# Reviewing a minibinder interface on a YgjP-like metallopeptidase

This site posed a problem of mixed chemistry. It was rich in arginine and lysine, whose flexible, charged side chains are comfortable in water, yet it also presented aromatic rings, small nonpolar residues and exposed backbone. A binder had to cover this surface while compensating the polar groups for the water they lost.

The target was a YgjP-like metallopeptidase domain-containing protein from Burkholderiales: MPSVPDAASTSQLSLFDAPPAPPAPPPAARAAAPSPGGFLHPRAQREIRLGEHLVGYELRRARRRSIGFVVGAEGLSVSAPRWVGAADIDAALRAKAGWILRKLHEQRERGRRLAAARVDWRDGATIPFLGRELVLRLDPTATGAVLDAESGTLRLGLPQGATREQWRDAVQSWLQRQARRVFEERIAGFAPQLGVKVGRLTLSSAATRWGSASANGSIRLNWRLVHFALPVIDYVVTHELAHLREMNHSAAFWGVVRSVMPDYEQARGALRHEVLPVFD

The starting design was a 93-residue minibinder: MYYSNVAKGQPKALYEELEELLDEGLTIEELVEFFEDNGLDLGEVVEYFKDKPDTPKLKAIVEFLEDLAGIDPEDEDFLEDLEEALEEYKKRQ

Computed backbone of the complex, before any changes:
Amino acid sequence: MPSVPDAASTSQLSLFDAPPAPPAPPPAARAAAPSPGGFLHPRAQREIRLGEHLVGYELRRARRRSIGFVVGAEGLSVSAPRWVGAADIDAALRAKAGWILRKLHEQRERGRRLAAARVDWRDGATIPFLGRELVLRLDPTATGAVLDAESGTLRLGLPQGATREQWRDAVQSWLQRQARRVFEERIAGFAPQLGVKVGRLTLSSAATRWGSASANGSIRLNWRLVHFALPVIDYVVTHELAHLREMNHSAAFWGVVRSVMPDYEQARGALRHEVLPVFD
Amino acid sequence: MYYSNVAKGQPKALYEELEELLDEGLTIEELVEFFEDNGLDLGEVVEYFKDKPDTPKLKAIVEFLEDLAGIDPEDEDFLEDLEEALEEYKKRQ
Repeated sequence: MPSVPDAASTSQLSLFDAPPAPPAPPPAARAAAPSPGGFLHPRAQREIRLGEHLVGYELRRARRRSIGFVVGAEGLSVSAPRWVGAADIDAALRAKAGWILRKLHEQRERGRRLAAARVDWRDGATIPFLGRELVLRLDPTATGAVLDAESGTLRLGLPQGATREQWRDAVQSWLQRQARRVFEERIAGFAPQLGVKVGRLTLSSAATRWGSASANGSIRLNWRLVHFALPVIDYVVTHELAHLREMNHSAAFWGVVRSVMPDYEQARGALRHEVLPVFD
Repeated sequence: MYYSNVAKGQPKALYEELEELLDEGLTIEELVEFFEDNGLDLGEVVEYFKDKPDTPKLKAIVEFLEDLAGIDPEDEDFLEDLEEALEEYKKRQ
């Protein structure tokens, strides 16, 4: 089981004997029983019954040729041309009812998980690191941040009255240093296997990307990847390294990724579904 | 590579990446992967741009995103629907 010294994690056996699987998706059948009121967009002007749910949706008249459905965090929005009548809109909604309801449930669940992902930055809080949970501990005598891998504890050399921002910043700084170390180790392992040479590694804080690569050999990797288990990190690393051989996501590109990670789809699943701590 | 955290993130950045892919000649294989990686976020991107000033290019891409956002990946016609959406985008060009 790797520690954070082993979270550098060249051993693969690693800090924790096996990185935990990504959290299972919440059991789809285990959401609280849907309210009879169902789903309500805050700006809803219309309602429709779809299956057992009453769905209040926002209707916008737009210069479009067809009816468009959008399901977001606030609910269902419908864009329809001015000449499309209410009966036709209702019929279109009923035709896609299964999909609409699945999307509404997915968005509700995502919103619930995002709300639960806030960290109460203080002694005793927990954060994911390399797919395992670490407990934060105050230790004013420590210099910086010190990981005790056997206990899964990260001790922070902060004063007794440290603010939540000071906690957050100290943890983020430590995670970014671990991210650089881990990424360098994984790149050193995979780049020769793929026959590529990395010119420069830069950590990224980008809101929308896990990584990128340029033809000159530069690789950018989002430091927040360090929350994930090593197989997930390895997938992103090999994905970006593969771009040093194949710039588009062609069959040749995926052949390169599969050559070192034949089961990469499990890692893709984790990237899509896991909810990470918010460092705001 | 992208991740779906747009609820706190950058719908403008996602739009710009799709614009770049379309300009370079987006293939159906790339579109499938874009859709698989970003499907939960397409609605938010459309909402972000609904009231912004439009250029013809922005309008065309947002309409494309609306078409994509309505496609059910579990539908038997999924791939055909993606191909049709892409062809409709190309006709507007």

All structures and binding outcomes here were predicted computationally, and none was measured. Each candidate was made by mutating the current lead, initially the starting design, and was compared with it.

## Helices 2 and 3 against the target's strands

In the presence of Glu47Asp, predicted binding appeared essentially unaffected. On binder helix 2, Glu47 had formed a salt bridge with target Arg60 while lying near target Glu58. In a shifted pose, the shorter aspartate lost that bridge and lay near target Glu74, while binder Ala7 gained a backbone hydrogen bond with target Ala207. Losses and gains may have balanced, and the starting design remained the lead.

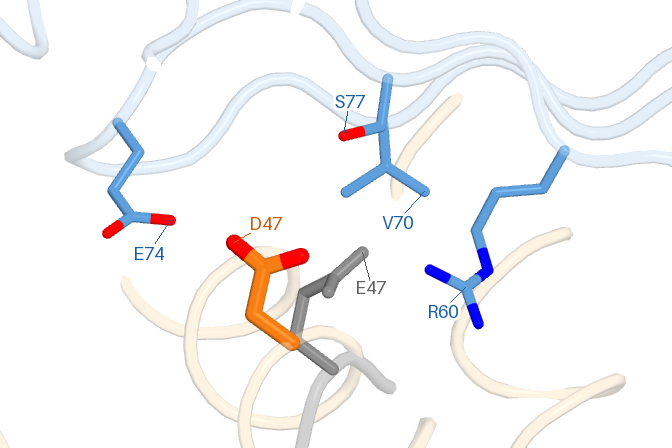
Glu47Asp, with the old side chain in gray, the new one in orange, and target Arg60, Val70, Glu74 and Ser77 in blue. In every panel, a dashed line is a polar contact in that particular model; the discussion ignores those that don't recur across predictions.

In this binder, Gly70Ser boosted predicted binding and was carried forward. The backbone of Gly70, on helix 3, had hydrogen-bonded to target Lys96. Serine supplied a hydroxyl that bonded to the backbone of target Phe69. A small polar group satisfying exposed strand backbone is a plausible source of the gain, although the pose and several other contacts also changed.

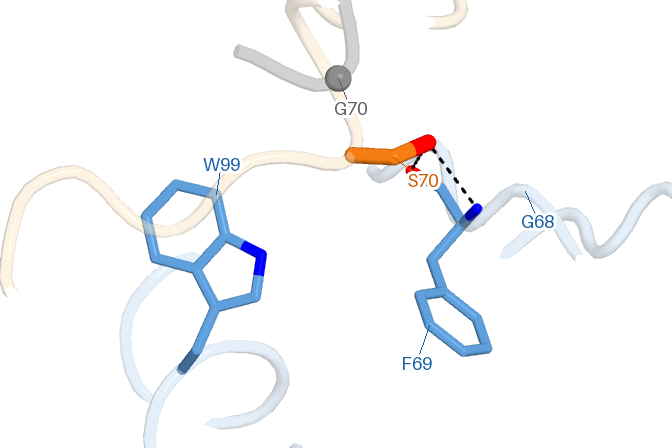
Gly70Ser beside target Gly68, Phe69 and Trp99.

The Gln10Ser/Lys50Trp candidate's modelled engagement with the target intensified, making it the current lead. Binder Gln10 had rested against target Ala207, whereas serine found no lasting partner. Binder Lys50 had paired with target Glu58 but also sat near the positive target residues Arg43 and Arg60. Tryptophan instead lay against target Arg60, Val70 and Ser77. Replacing a repelled charge with a broad ring probably helped, though neither mutation was tested alone.

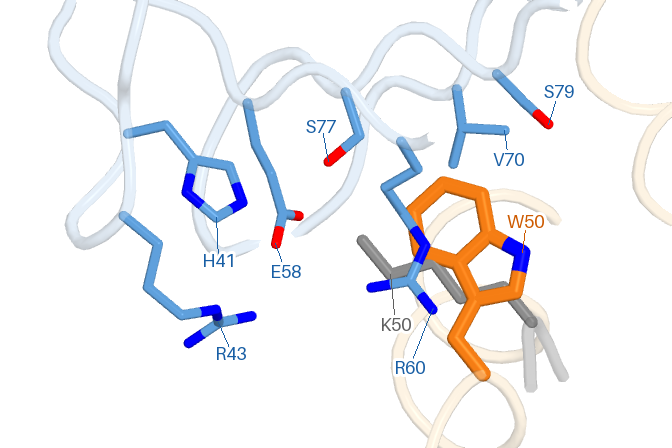
Lys50Trp among target residues including Arg43, Glu58, Arg60, Val70 and Ser77.

## The acidic stretch of helix 2 and flanking helices

Relative to the current lead, Asp37Gln was predicted to bind worse and was dropped. Binder Asp37 had formed a salt bridge with target Arg268, while the neutral glutamine held no persistent contact. Losing the charge pair likely outweighed small gains elsewhere, such as binder Met1 meeting target His239.

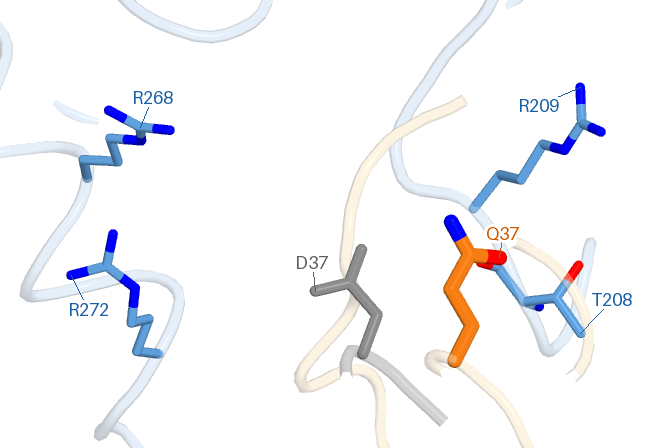
Asp37Gln with target Thr208, Arg209, Arg268 and Arg272.

Computed affinity following Glu33Arg/Ala69Val decreased sharply, so the lead stood. Reversing the charge at binder position 33 removed its salt bridge with target Arg268 and left no stable contact. Binder Ala69 had only grazed target Phe69 and Trp99, and valine grazed these and target Val70 as the pose moved. Either the lost bridge or a bulkier, branched residue in helix 3 could have been responsible.

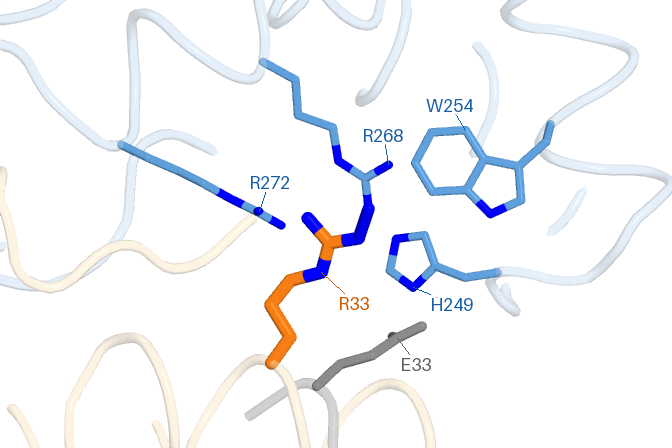
Glu33Arg with target His249, Trp254, Arg268 and Arg272.

With Ala13Phe/Ala69Ser, predicted binding appeared greatly diminished, and neither mutation was kept. On binder helix 1, Ala13 had sat against target Thr208, which the larger phenylalanine scarcely reached in the altered pose. Binder Ser69 made the same faint contacts as valine had. These changes explain little of so large a loss, although one or both positions may favor a small, helix-forming alanine.

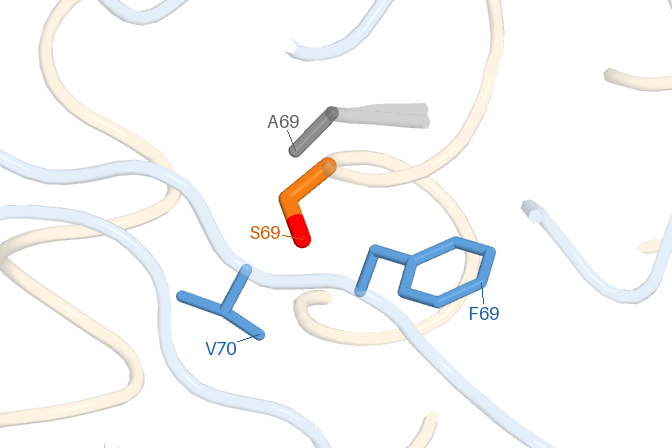
Ala69Ser beside target Phe69 and Val70.

Glu17Gln/Glu33Thr strongly reduced predicted binding and was set aside. Binder Glu17 and Glu33 had formed salt bridges with target Arg209 and Arg268, respectively. After the pose shifted, the glutamine merely brushed target Val4 and the threonine leaned on it. That modest nonpolar contact was apparently a poor substitute for charge pairing, though the cost could not be divided between the mutations.

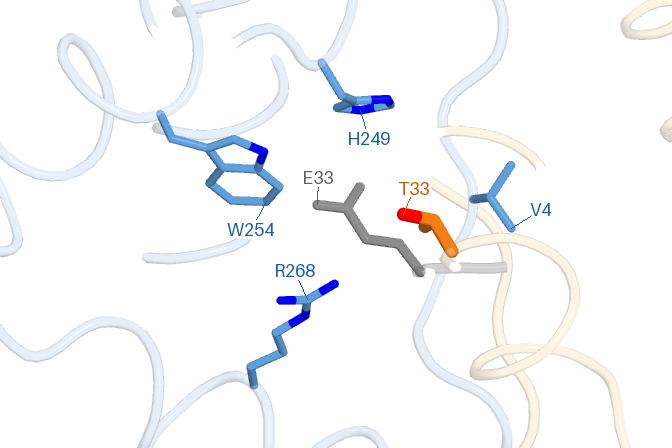
Glu33Thr with target Val4, His249, Trp254 and Arg268.

## The binder's loops and the middle of helix 2

The Ala7Gln/Ala13Thr/Glu74His candidate's modelled engagement faded markedly, leaving the lead unchanged. Binder position 7 left target Trp210 and hydrogen-bonded to target Arg224 and, through its backbone, Arg110. Binder Thr13 lost alanine's contact with target Thr208, and binder His74 replaced a salt bridge to target Arg102 with a hydrogen bond and packing. The new hydrogen bonds may have been worth little because they displaced similar bonds to water.

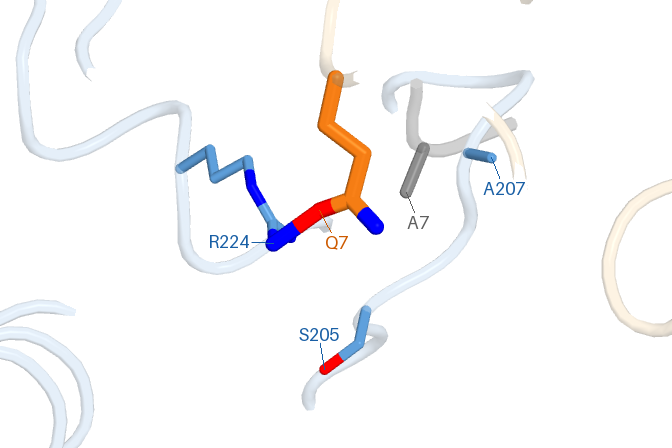
Ala7Gln with target Ser205, Ala207 and Arg224, the old binder overlaid on the new pose.

Relative to the current lead, Ser4Leu/Glu29Asp/Glu44Arg was predicted to bind about equally and was not adopted. Binder Leu4 settled against target Trp210, which serine had only skimmed, and made a backbone hydrogen bond with target Thr208. Binder position 29 had no regular partner in either form. Binder Arg44 kept the contacts with target Gly72 and Ala73 and hydrogen-bonded to target Gln107, but also approached target Arg110. Repulsion there may have offset the gains.

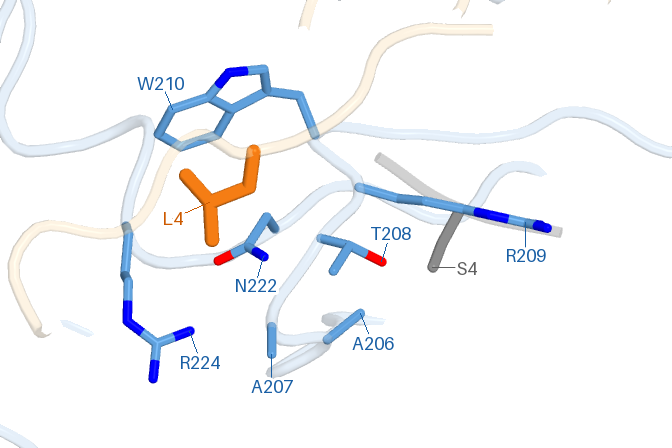
Ser4Leu near target Thr208, Arg209, Trp210 and Arg224, the old binder overlaid on the new pose.

Computed affinity increased following Glu44Pro/Glu66Val/Glu74Asp, and this candidate became the lead. Binder Pro44 stayed against target Gly72 but lost target Ala73. Binder Glu66 had formed a salt bridge with target Arg64 and a hydrogen bond with target Ser79. Valine gave these up, remained against that arginine and reached target Val70. Binder Asp74 kept only a trace of contact with target Arg102 in place of a salt bridge.

Nonpolar cover over the target's strands may have been worth more than the lost polar bonds. However, the pose also moved, bringing binder Met1 to target Gly211, Val236 and His239, and no mutation could be credited individually.

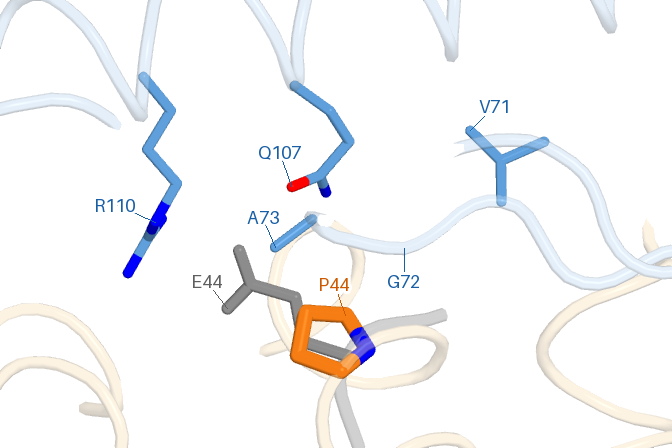
Glu44Pro with target Val71, Gly72, Ala73, Gln107 and Arg110.

## Helix 3 and its adjoining loop

In the presence of Ser70Glu/Asp72Asn, predicted binding appeared much weaker, and the lead was retained. Binder Glu70 still hydrogen-bonded to the backbone of target Phe69, but lost serine's close fit against that residue and the backbone bond to target Lys96. Binder Asp72 had lain against target Trp99 and paired with target Arg102, whereas asparagine hardly met either. Binder Glu63 also lost its bridge to target Arg64. Net charge was unchanged, suggesting that side-chain size or charge placement mattered here.

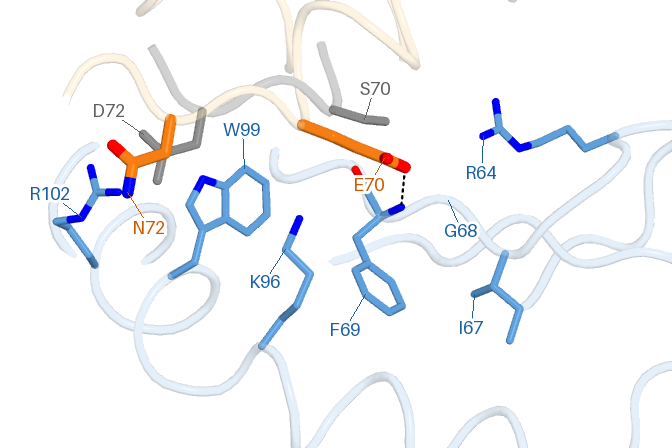
Ser70Glu/Asp72Asn with target Arg64, Phe69, Lys96, Trp99 and Arg102.

## Charged positions around the interface

In this binder, Lys8Ala/Glu30Asp/Glu33Arg boosted predicted binding and was carried forward. Binder Lys8 had contacted target Leu114, while alanine lightly touched target Arg110, Ala207 and Val278. Binder position 30 remained without a consistent partner. Binder position 33 exchanged a hydrogen bond with target His249 for proximity to the like-charged target Arg209.

These contacts did not explain the improvement. Glu33Arg had earlier fared badly alongside Ala69Val, but by now Glu33 had no bridge to target Arg268 to lose. Either the different pose or the accompanying mutations could account for the contrast.

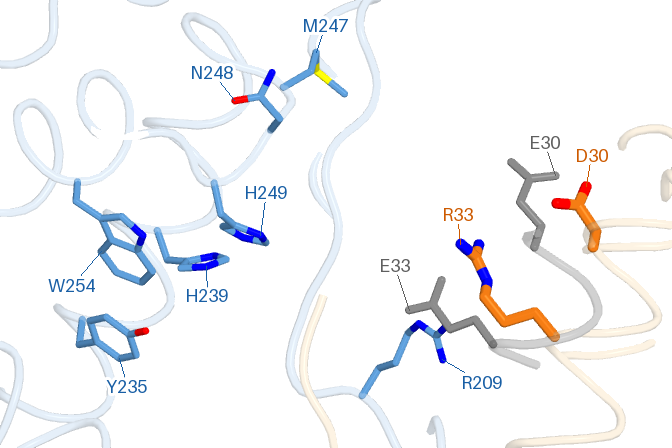
Glu33Arg and Glu30Asp with target residues including Arg209, His239, His249 and Trp254.

The Glu17Ile/Asp37Tyr/Glu63His candidate's modelled engagement fell steeply, and it was discarded. Binder position 17 went from no stable contact to a glancing one with target Thr208. Binder Asp37 had only skirted target Thr208 and Arg209, while tyrosine lay against target Arg268. Binder His63 replaced a salt bridge to target Arg64 with packing and a backbone hydrogen bond, and binder Asp41 switched its bridge from target Arg110 to Lys103. Removing three acids probably weakened attraction to this basic surface.

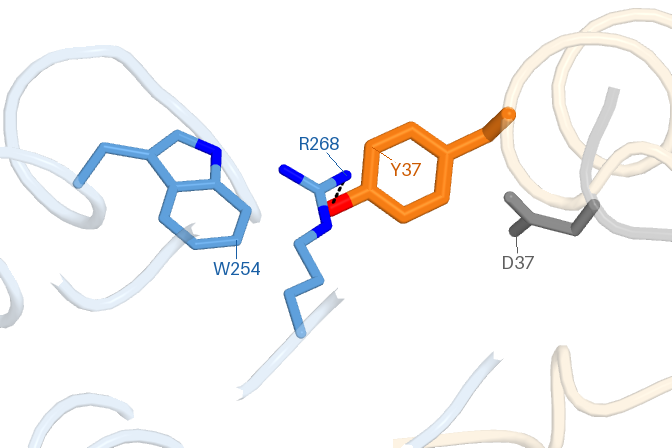
Asp37Tyr with target Trp254 and Arg268, the old binder overlaid on the new pose.

Relative to the current lead, Asp51Tyr was predicted to bind worse and was not kept. Asp51, in the binder loop after helix 2, had formed a salt bridge with target Arg60. Tyrosine hydrogen-bonded to target Glu58 instead, and binder Met1 left target His239 as the pose shifted. The neutral hydrogen bond apparently did not make up for these losses.

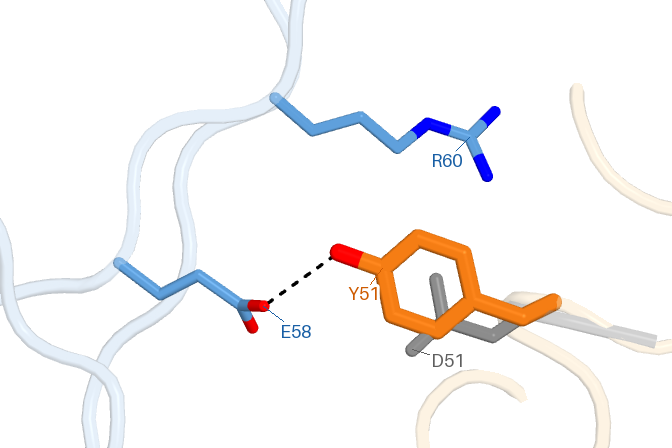
Asp51Tyr beside target Glu58 and Arg60.

## The interface as a whole

The best design combined Gly70Ser, Gln10Ser/Lys50Trp, Glu44Pro/Glu66Val/Glu74Asp and Lys8Ala/Glu30Asp/Glu33Arg. It was predicted to bind far better than the start, with a confidently modelled interface.

Its sequence was: MYYSNVAAGSPKALYEELEELLDEGLTIEDLVRFFEDNGLDLGPVVEYFWDKPDTPKLKAIVEFLVDLASIDPDDEDFLEDLEEALEEYKKRQ

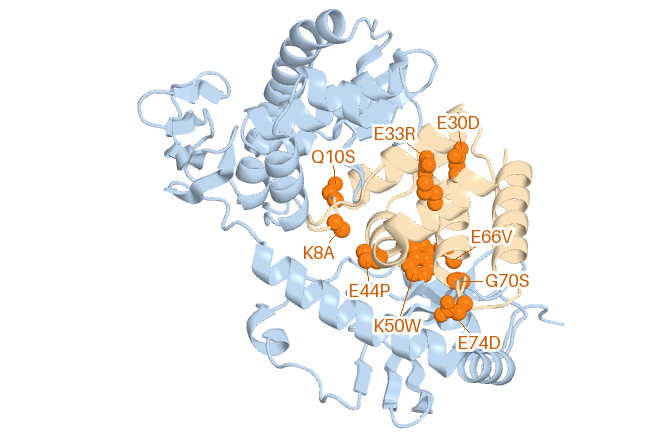
The final complex, with the target in pale blue, the binder in pale orange and side chains that differ from the start as orange spheres.

The predictions favored nonpolar cover over the target's strands, with binder Val46, Trp50 and Val66 gathered around target Val70. Nearby, they favored a small hydroxyl at binder position 70 to meet the backbone of target Phe69, the only improvement isolated by a single mutation. At the binder's N terminus, Met1 and Tyr2 covered target His239, with the tyrosine also reaching target Trp210 and Glu240, although neither position was varied.

Around these contacts, the favored design placed acids against arginines: binder Asp41 with target Arg110, Asp51 with target Arg60, Glu63 and Asp67 with target Arg64, and Asp72 with target Arg102. Some bridges were dispensable, as at binder positions 47, 66 and 74, and the result at position 33 depended on context. The predictions argued most directly against neutralizing binder Asp37 or Asp51 while they were paired with an arginine. With less certainty, because the mutations came in groups, they also disfavored replacing binder Ala13 or Ala69, lengthening Ser70, neutralizing Asp72, or removing Glu17 together with other acids.